The target is an archaeal AbrB/MazE/SpoVT family DNA-binding domain-containing protein.

Target sequence: MYFVERIQAQGPRQRKIAVPKKFWNEFPIGSYVKISLINEPDLFFVDRVQAQGKLQRRIPVPHKFWGEFPIGTFLKIEIMRRAP

Starting minibinder sequence: SEEELRRLAERIRKSARLLVAQMGSGDPELELLAAIERIEAARELVRGLEVDSSELREAFRLMARVLKAAVKRAGRETEEARRVIRRAEELGRQ

Predicted starting complex, target first:
């Protein structure tokens, strides 16, 4: 199961990938996901789905990955381990 | 070709740097999953090729060391992790 989304700024010090609401059932909060460039599957990082308030879910983009994954980059997000 | 091998070595080195950047997250399970997936992705890139570059061998040795450390921090030595470590060590053999 995967979806495609782009990286967005979240203020000046954070970047995120929004989890579209139609994918929430397959991407529960706490799930581990692989976030990769669409055409370069070996260029990826792993993170967790987080709540962002009551109405949004996000995957953070750690600062260490900003160089390889710039704002506006479309990425493939795949479930690695679904949360219970 | 030589150009393809050079590009492959560069990709594997970049992949290893991303793995090192993934460490220190404070989430041992995340680090373990990332290390396993990283090594498997790198092995797929070299599938069917002879790893005939000291840079490629060093990268696989590094990734094996990182996964071993992640296993220790997580306290989780699974069969999958052992298998992945062995395969990375084979590709990194001297």
């Amino acid at each position: 199961m995967y979806f495609v989304e782009r990286i967005q700024a979240q203020g000046p010090r954070q970047r995120k990938i929004a989890v579209p609401k139609k994918f929430w059932n397959e991407f529960p909060i706490g799930s581990y996901v692989k976030i990769s460039l669409i055409n370069e599957p070996d260029l990826f990082f792993v993170d967790r789905v987080q709540a962002q308030g009551k109405l949004q879910r996000r995957i953070p983009v750690p600062h260490k990955f900003w160089g390889e994954f710039p704002i506006g980059t479309f990425l493939k997000i795949e479930i690695m381990r679904r949360a219970p | 070709s030589e150009e393809e091998l050079r590009r492959l070595a560069e990709r594997i080195r970049k992949s290893a740097r991303l793995l090192v950047a993934q460490m220190g997250s404070g989430d041992p399970e995340l680090e373990l999953l990332a290390a396993i997936e990283r090594i498997e992705a790198a092995r797929e890139l070299v599938r069917g090729l002879e790893v005939d570059s000291s840079e490629l061998r060093e990268a696989f040795r590094l990734m094996a060391r990182v996964l071993k450390a992640a296993v220790k921090r997580a306290g989780r030595e699974t069969e999958e992790a052992r298998r992945v470590i062995r395969r990375a060590e084979e590709l990194g053999r001297q």

All structures and binding changes described here were predicted by computer for each variant, and none was measured.

The first design combined Leu18Ala and Ala21Trp in the binder's first helix. Leu18 had rested against the target's Leu43, Phe65 and Glu68, and Ala21 against its Lys64 and Phe65. The pair ranked far worse than the starting baseline, and the binder could not be placed reliably. Lost hydrophobic contact at 18, crowding at 21, or both could have been responsible.

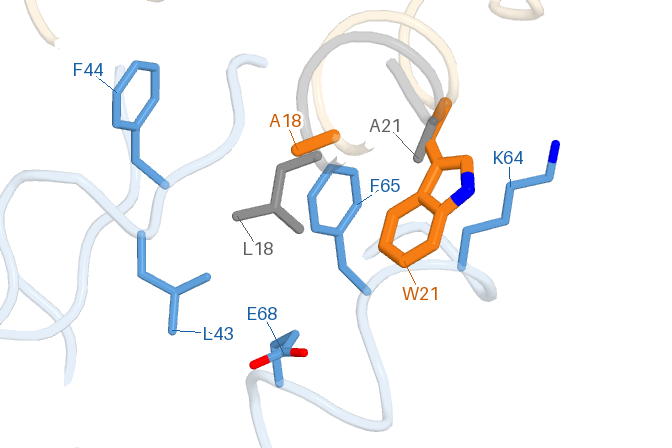
Leu18Ala and Ala21Trp near target Leu43, Lys64, Phe65 and Glu68, with old side chains in gray, new ones in orange and target residues in blue. The close-ups each come from a single predicted structure, whose polar contacts are dashed; the description keeps to bonds found in a majority of the models.

Gln22Tyr, Glu29Gln and Glu37Trp came next. Gln22 had touched target Phe45, Val46 and Phe65 and hydrogen-bonded to the Val46 backbone. In the second helix, Glu29 and Glu37 had formed salt bridges with target Arg81 and Lys34, respectively. This design was predicted to bind much worse, again without a trustworthy pose. Removing both acids while adding bulky rings probably cost charge pairing as well as fit.

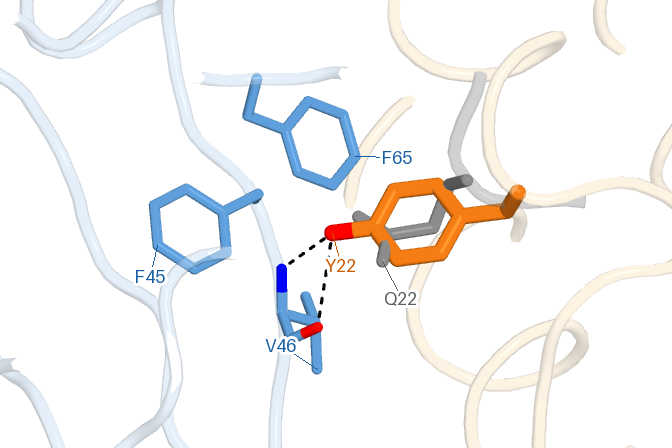
Gln22Tyr with target Phe45, Val46 and Phe65.

Another design carried Ala21Val, Asp27Ser and Glu29Asp. Ala21 had sat by target Lys64 and Phe65, the loop residue Asp27 had bonded to target Tyr32 and Arg48, and Glu29 had met Tyr32 and Arg81. The mutations were expected to hurt. Val21 kept the same neighbors, but Ser27 made no lasting contact and Asp29 lay against target Pro84 instead. The shorter side chains at 27 and 29 apparently could not reach their former partners.

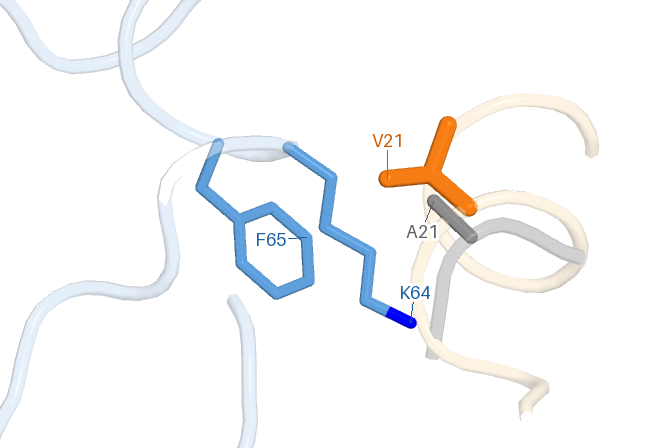
Ala21Val beside target Lys64 and Phe65.

Lys14Thr, Ala21Leu and Gln22Leu all altered the first helix. Lys14 had touched target Leu43 and paired with Glu68, Ala21 had contacted Lys64 and Phe65, and Gln22 had bonded to the Val46 backbone. Together they were predicted to destabilize the complex severely. No dependable pose emerged, so the lost polar interactions were only a possible cause.

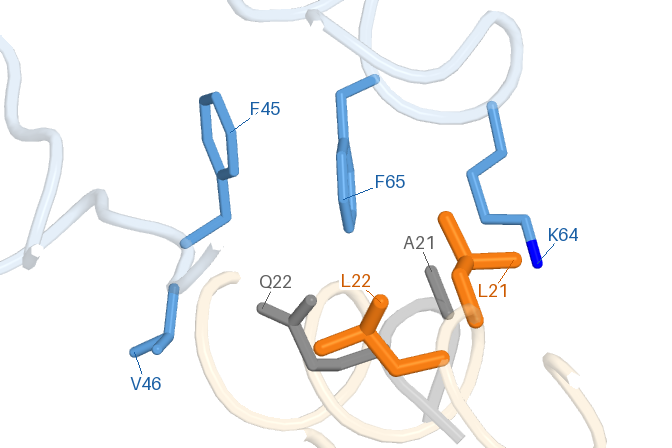
Gln22Leu and Ala21Leu with target Phe45, Val46, Lys64 and Phe65.

Arg38Phe changed a second-helix residue that had lain against target Phe44 and hydrogen-bonded to the backbone of Asp42 and Phe44. The design ranked better and became the baseline. Phe38 gave up the hydrogen bonds but stayed against Phe44, and binder Arg11 gained close contact with target Glu40, Asp42 and Leu43. Pairing two aromatic rings seemed to outweigh the losses, which included the salt bridge from binder Asp27 to target Arg48.

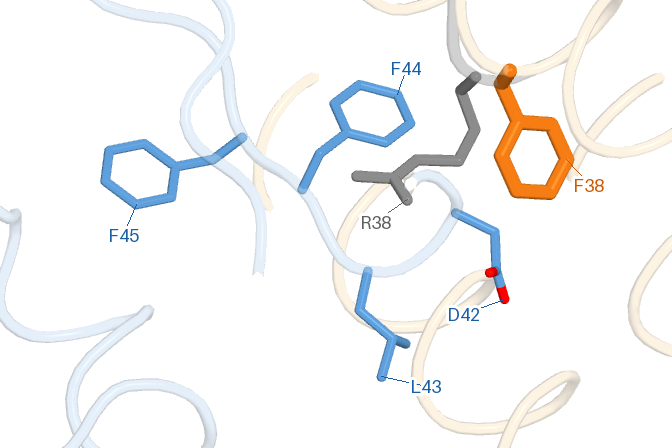
Arg38Phe alongside target Asp42, Leu43, Phe44 and Phe45.

Leu18Ile was tested on this new baseline, where Leu18 nestled among target Leu43, Phe65, Glu68 and Phe69. The predicted binding was worse. Ile18 kept both phenylalanines and added Phe45 but lost Leu43 and Glu68, while binder Arg11 and Ser15 lost contacts with target Asp42. Isoleucine branches closer to the backbone than leucine, which may have shifted how the helix sat.

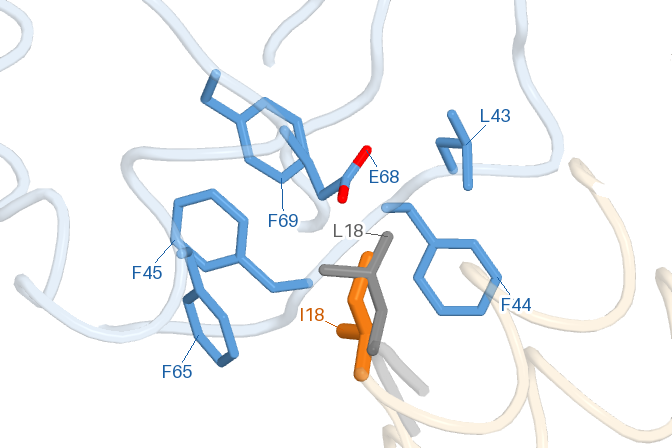
Leu18Ile among target Leu43, Phe45, Phe65, Glu68 and Phe69.

Gln22Met replaced an amide that, in the baseline, bonded to the backbone of target Phe44 and Val46 and touched Phe45 and Phe65. The ranking was essentially unchanged, and Gln22 stayed. Met22 made no hydrogen bonds but lay against all of those residues, so added nonpolar contact presumably offset the lost bonds.

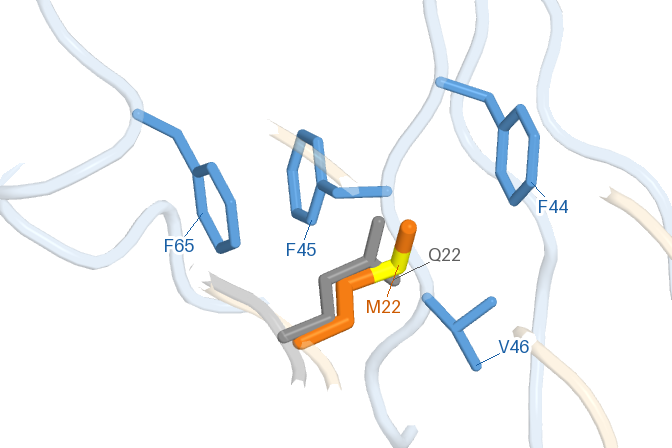
Gln22Met with target Phe44, Phe45, Val46 and Phe65.

Phe38Ile exchanged the ring resting on target Phe44 for a branched aliphatic side chain. This was expected to hurt a great deal. Ile38 still touched Phe44, but the contacts that binder Arg11 had gained with Phe38 disappeared. Hydrophobicity alone was evidently not enough here, and the ring's broad, flat face probably mattered.

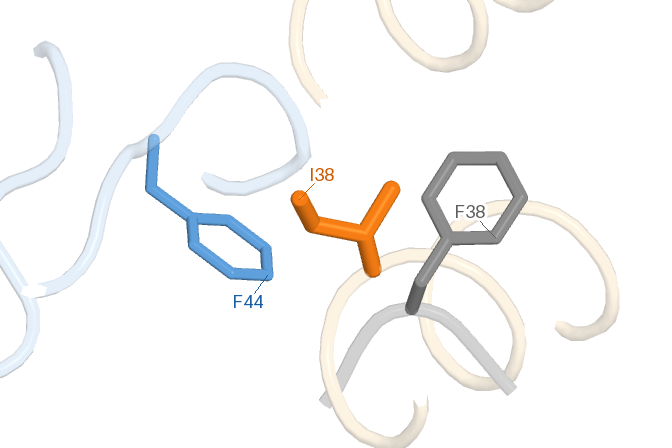
Phe38Ile next to target Phe44.

Lys14Ile, Ala21Lys and Gln22Asn were introduced together. In the baseline, Lys14 touched target Glu68, Ala21 touched Lys64 and Phe65, and Gln22 bonded to the backbone of Phe44 and Val46. The combination was predicted to stabilize the complex, and all three mutations were carried forward. Ile14 settled against Leu43, Lys21 added a salt bridge to Glu68 and a hydrogen bond to the Lys64 backbone, and Asn22 preserved the backbone bonds. Moving the lysine plausibly served Glu68 while freeing position 14 for hydrophobic contact, though no single mutation could be credited.

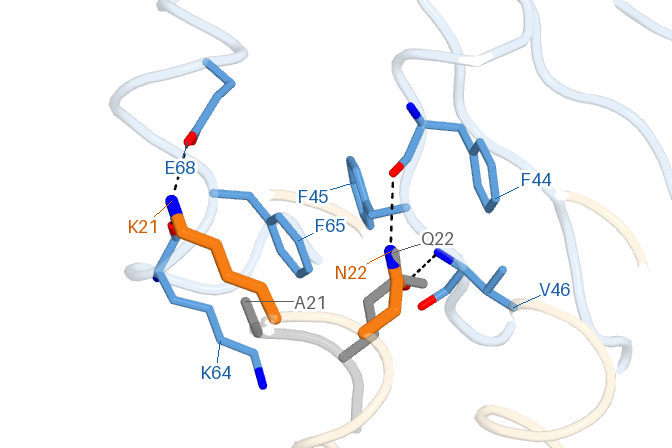
Gln22Asn and Ala21Lys with target Phe44, Phe45, Val46, Lys64, Phe65 and Glu68.

The following design paired Leu45Thr with Phe60Leu. The binder's Leu45, in the second helix, had leaned on target Asp42, whereas Phe60, in the third, had no persistent contact with the target. It ranked better and took over as the baseline. Thr45 only grazed Asp42, Leu60 remained off the interface, and binder Ser15 regained a hydrogen bond to the Asp42 backbone. A smaller, polar neighbor may have suited that aspartate, but the contacts did not clearly explain the gain.

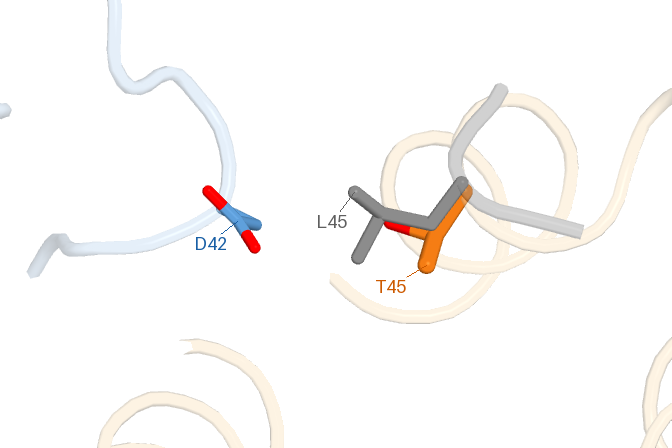
Leu45Thr near target Asp42.

Asn22Met, Glu37Ser and Phe38Leu were then combined. Asn22 had bonded to the backbone of target Phe44 and Val46, Glu37 had paired with Lys34 and touched Phe44 and Met80, and Phe38 had covered Phe44. The set was predicted to bind worse. Met22 traded hydrogen bonds for nonpolar contact, Ser37 lost the salt bridge and Met80, and Leu38 touched Asp42 and Phe44. Since methionine at 22 had been neutral earlier, the missing acid and ring were the likelier causes.

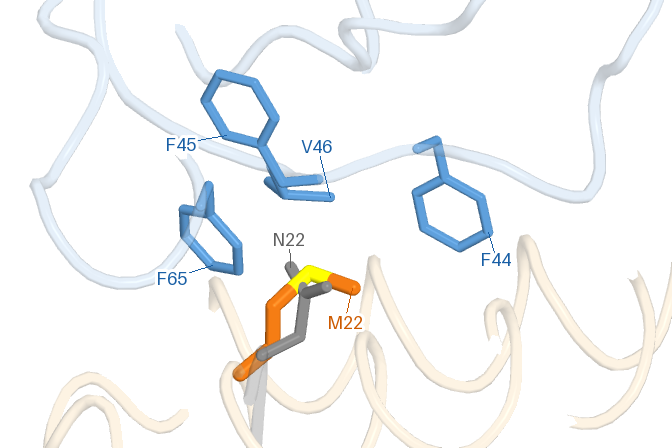
Asn22Met against target Phe44, Phe45, Val46 and Phe65.

Ser15His enlarged a first-helix residue that fitted against target Asp42 and hydrogen-bonded to its backbone. The design fell far below the baseline in rank. His15 retained the bond but lost the close fit. There may have been too little room for a ring beside this target loop, although the contact changes were small for so large a drop.

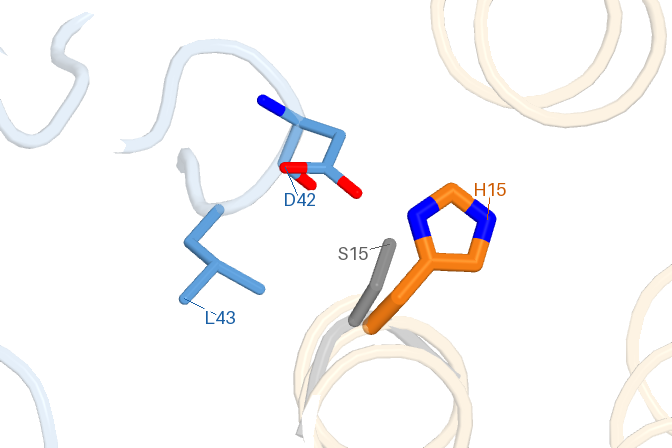
Ser15His by target Asp42 and Leu43.

Arg11Met, Leu18Gly and Leu30Met spanned both contacting helices. Arg11 had formed a salt bridge with target Asp42, Leu18 had occupied the patch around Leu43, Phe65 and Phe69, and Leu30 had touched Tyr32 and Val46. The mutations were expected to hurt badly, and the binder's position became uncertain. Glycine would leave that patch empty and tends to weaken helices, though the other changes may also have contributed.

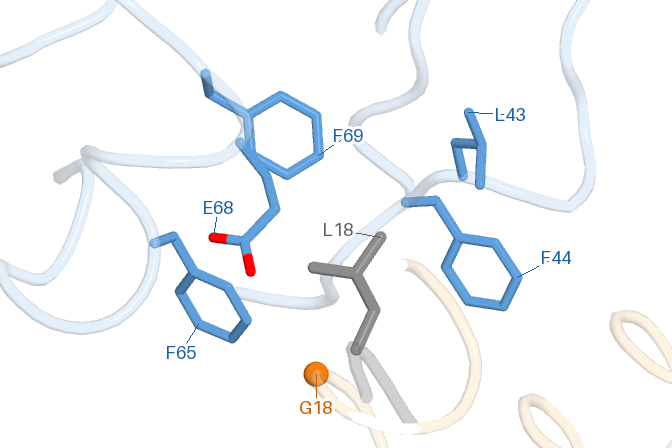
Leu18Gly, with the variant laid onto the baseline's pose, near target Leu43, Phe65, Glu68 and Phe69.

Ile14Val, Arg17His and Leu33Phe made up the next design. Ile14 had contacted target Leu43, Arg17 had paired with Glu68, and Leu33 had lain against Tyr32, Met80 and Arg81. A strong destabilization of the complex was predicted. Val14 kept Leu43 and Phe33 extended to Arg82, but His17 no longer held the target, and binder Glu29 lost its salt bridge with Arg81. The broken charge pairs probably outweighed the extra contact.

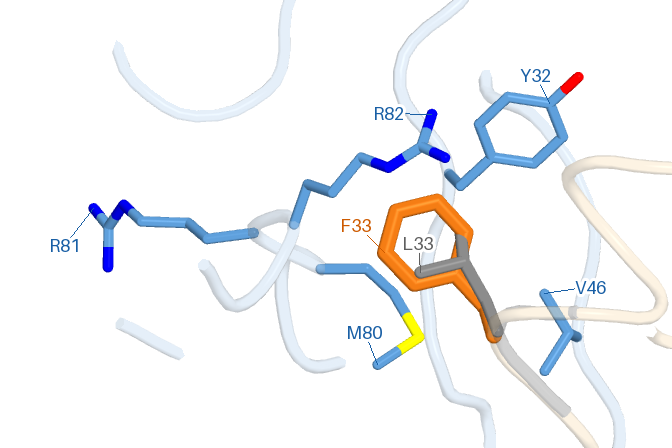
Leu33Phe with target Tyr32, Met80, Arg81 and Arg82.

Leu18Met was tried with Asp27Asn. Leu18 had touched target Leu43, Phe65, Glu68 and Phe69, while Asp27 had hydrogen-bonded to Tyr32. The pair ranked much worse. Met18 kept those neighbors and added Phe44, but Asn27 merely brushed Tyr32. A neutral amide accepts hydrogen bonds less strongly than a carboxylate, which might explain part of the drop; methionine's flexibility might also have played a role.

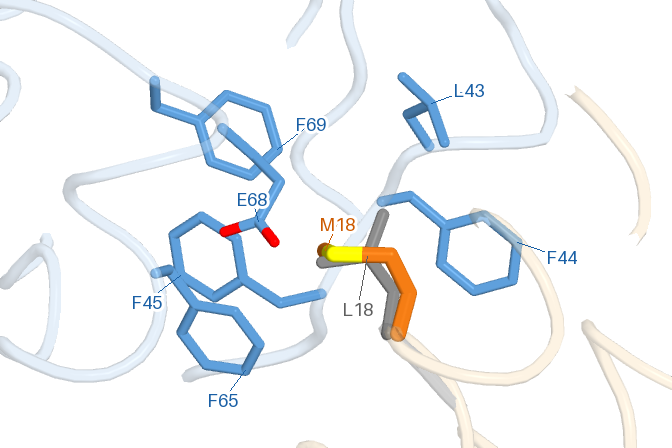
Leu18Met among target Leu43, Phe44, Phe65, Glu68 and Phe69.

Glu29Lys and Phe38Met changed residues that had respectively paired with target Arg81 and rested on target Phe44. Binding was predicted to be far worse. Lys29 touched only Tyr32, binder Leu33 also lost Arg81, and Met38 stayed on Phe44. A positive charge facing arginine was likely unfavorable, and the loss of the ring at 38 may have compounded it.

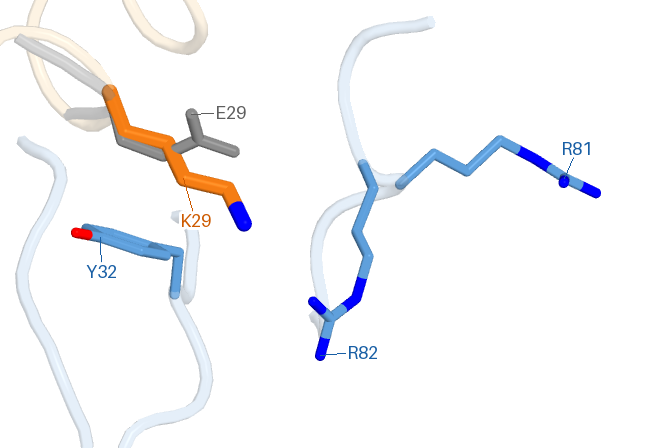
Glu29Lys near target Tyr32, Arg81 and Arg82.

Leu30Tyr placed an aromatic residue in the second helix, where leucine had met target Tyr32 and Val46. It was expected to hurt substantially. Tyr30 kept both contacts, reached Asp47 and Arg48 and hydrogen-bonded to Asp47, but binder Asp27 no longer nestled against Tyr32. The larger ring may have crowded this site despite touching more of the target.

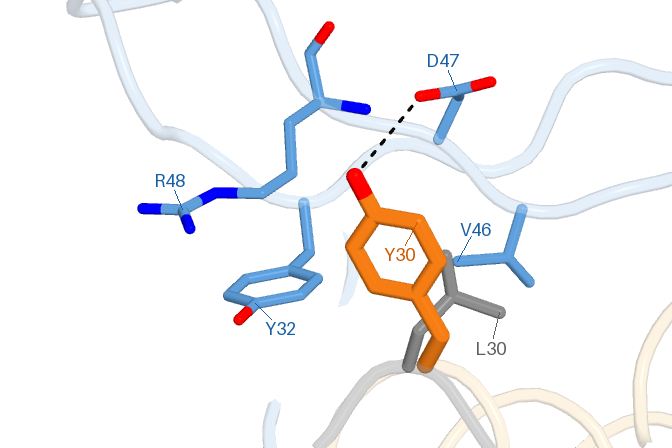
Leu30Tyr with target Tyr32, Val46, Asp47 and Arg48.

Lys21Leu and Asn22Gln altered adjacent residues. The Lys21 side chain had bonded to target Glu68 and the Lys64 backbone, and Asn22 to the backbone of Phe44 and Val46. This design ranked below the baseline. Gln22 maintained its bonds and added Phe65, while Leu21 stayed against Lys64 and Phe65 without lysine's side-chain bonds. Their loss was the more likely cause.

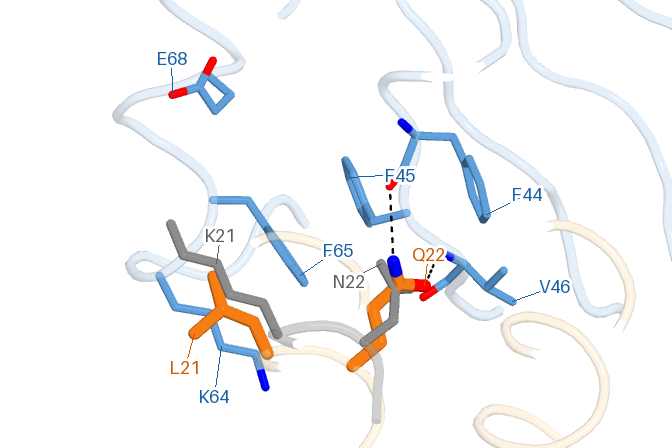
Asn22Gln and Lys21Leu with target Phe44, Val46, Lys64, Phe65 and Glu68.

Ile14Tyr replaced the side chain lying against target Leu43. The mutation was predicted to destabilize the complex markedly. Tyr14 still touched Leu43 and gained contact with Glu68, including a hydrogen bond to its backbone. These contacts did not account for the result, though the ring may have been too bulky.

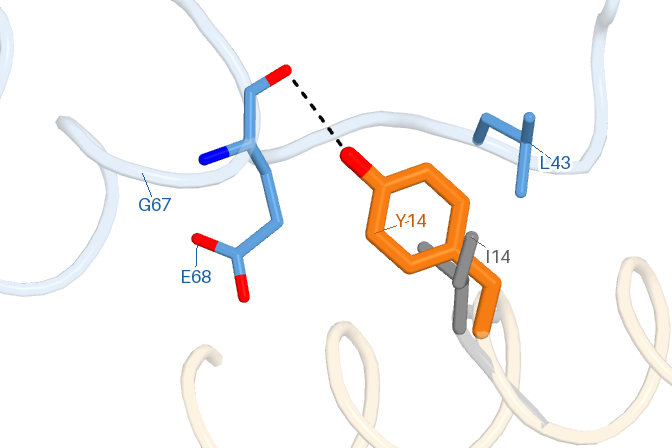
Ile14Tyr near target Leu43, Gly67 and Glu68.

The best design overall carried Lys14Ile, Ala21Lys, Gln22Asn, Arg38Phe, Leu45Thr and Phe60Leu. It ranked far better than the start, and its interface was predicted with confidence.

Final sequence: SEEELRRLAERIRISARLLVKNMGSGDPELELLAAIEFIEAARETVRGLEVDSSELREALRLMARVLKAAVKRAGRETEEARRVIRRAEELGRQ

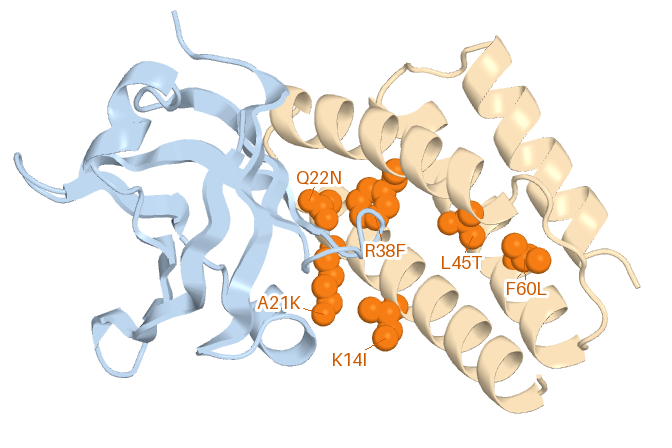
The whole final complex, with the target in pale blue, the binder in pale orange and side chains that differ from the start as orange spheres.

For this target, the predictions favored a binder with closely fitted hydrophobic residues on two helices. The clearest preferences were phenylalanine at binder position 38 against target Phe44, leucine at 18 among Leu43, Phe65 and Phe69, leucine at 30 against Tyr32 and Val46, and a small serine at 15 beside Asp42. Isoleucine at 14 and leucine at 33 completed the nonpolar surface. Position 22 accommodated either an amide bonding to the target's strand backbone or a methionine lying against it.

Around that surface, the predictions favored complementary polar groups, although the evidence came from combined mutations. The binder's Arg11 faced target Asp42, Arg17 and Lys21 faced Glu68, Asp27 bonded to Tyr32, and Glu29 and Glu37 paired with Arg81 and Lys34. They disfavored designs that shortened, neutralized or reversed those acids, stripped the side chain from 18, put isoleucine at 18 or 38, or placed rings at 14, 15 or 30, even when a ring made additional contacts.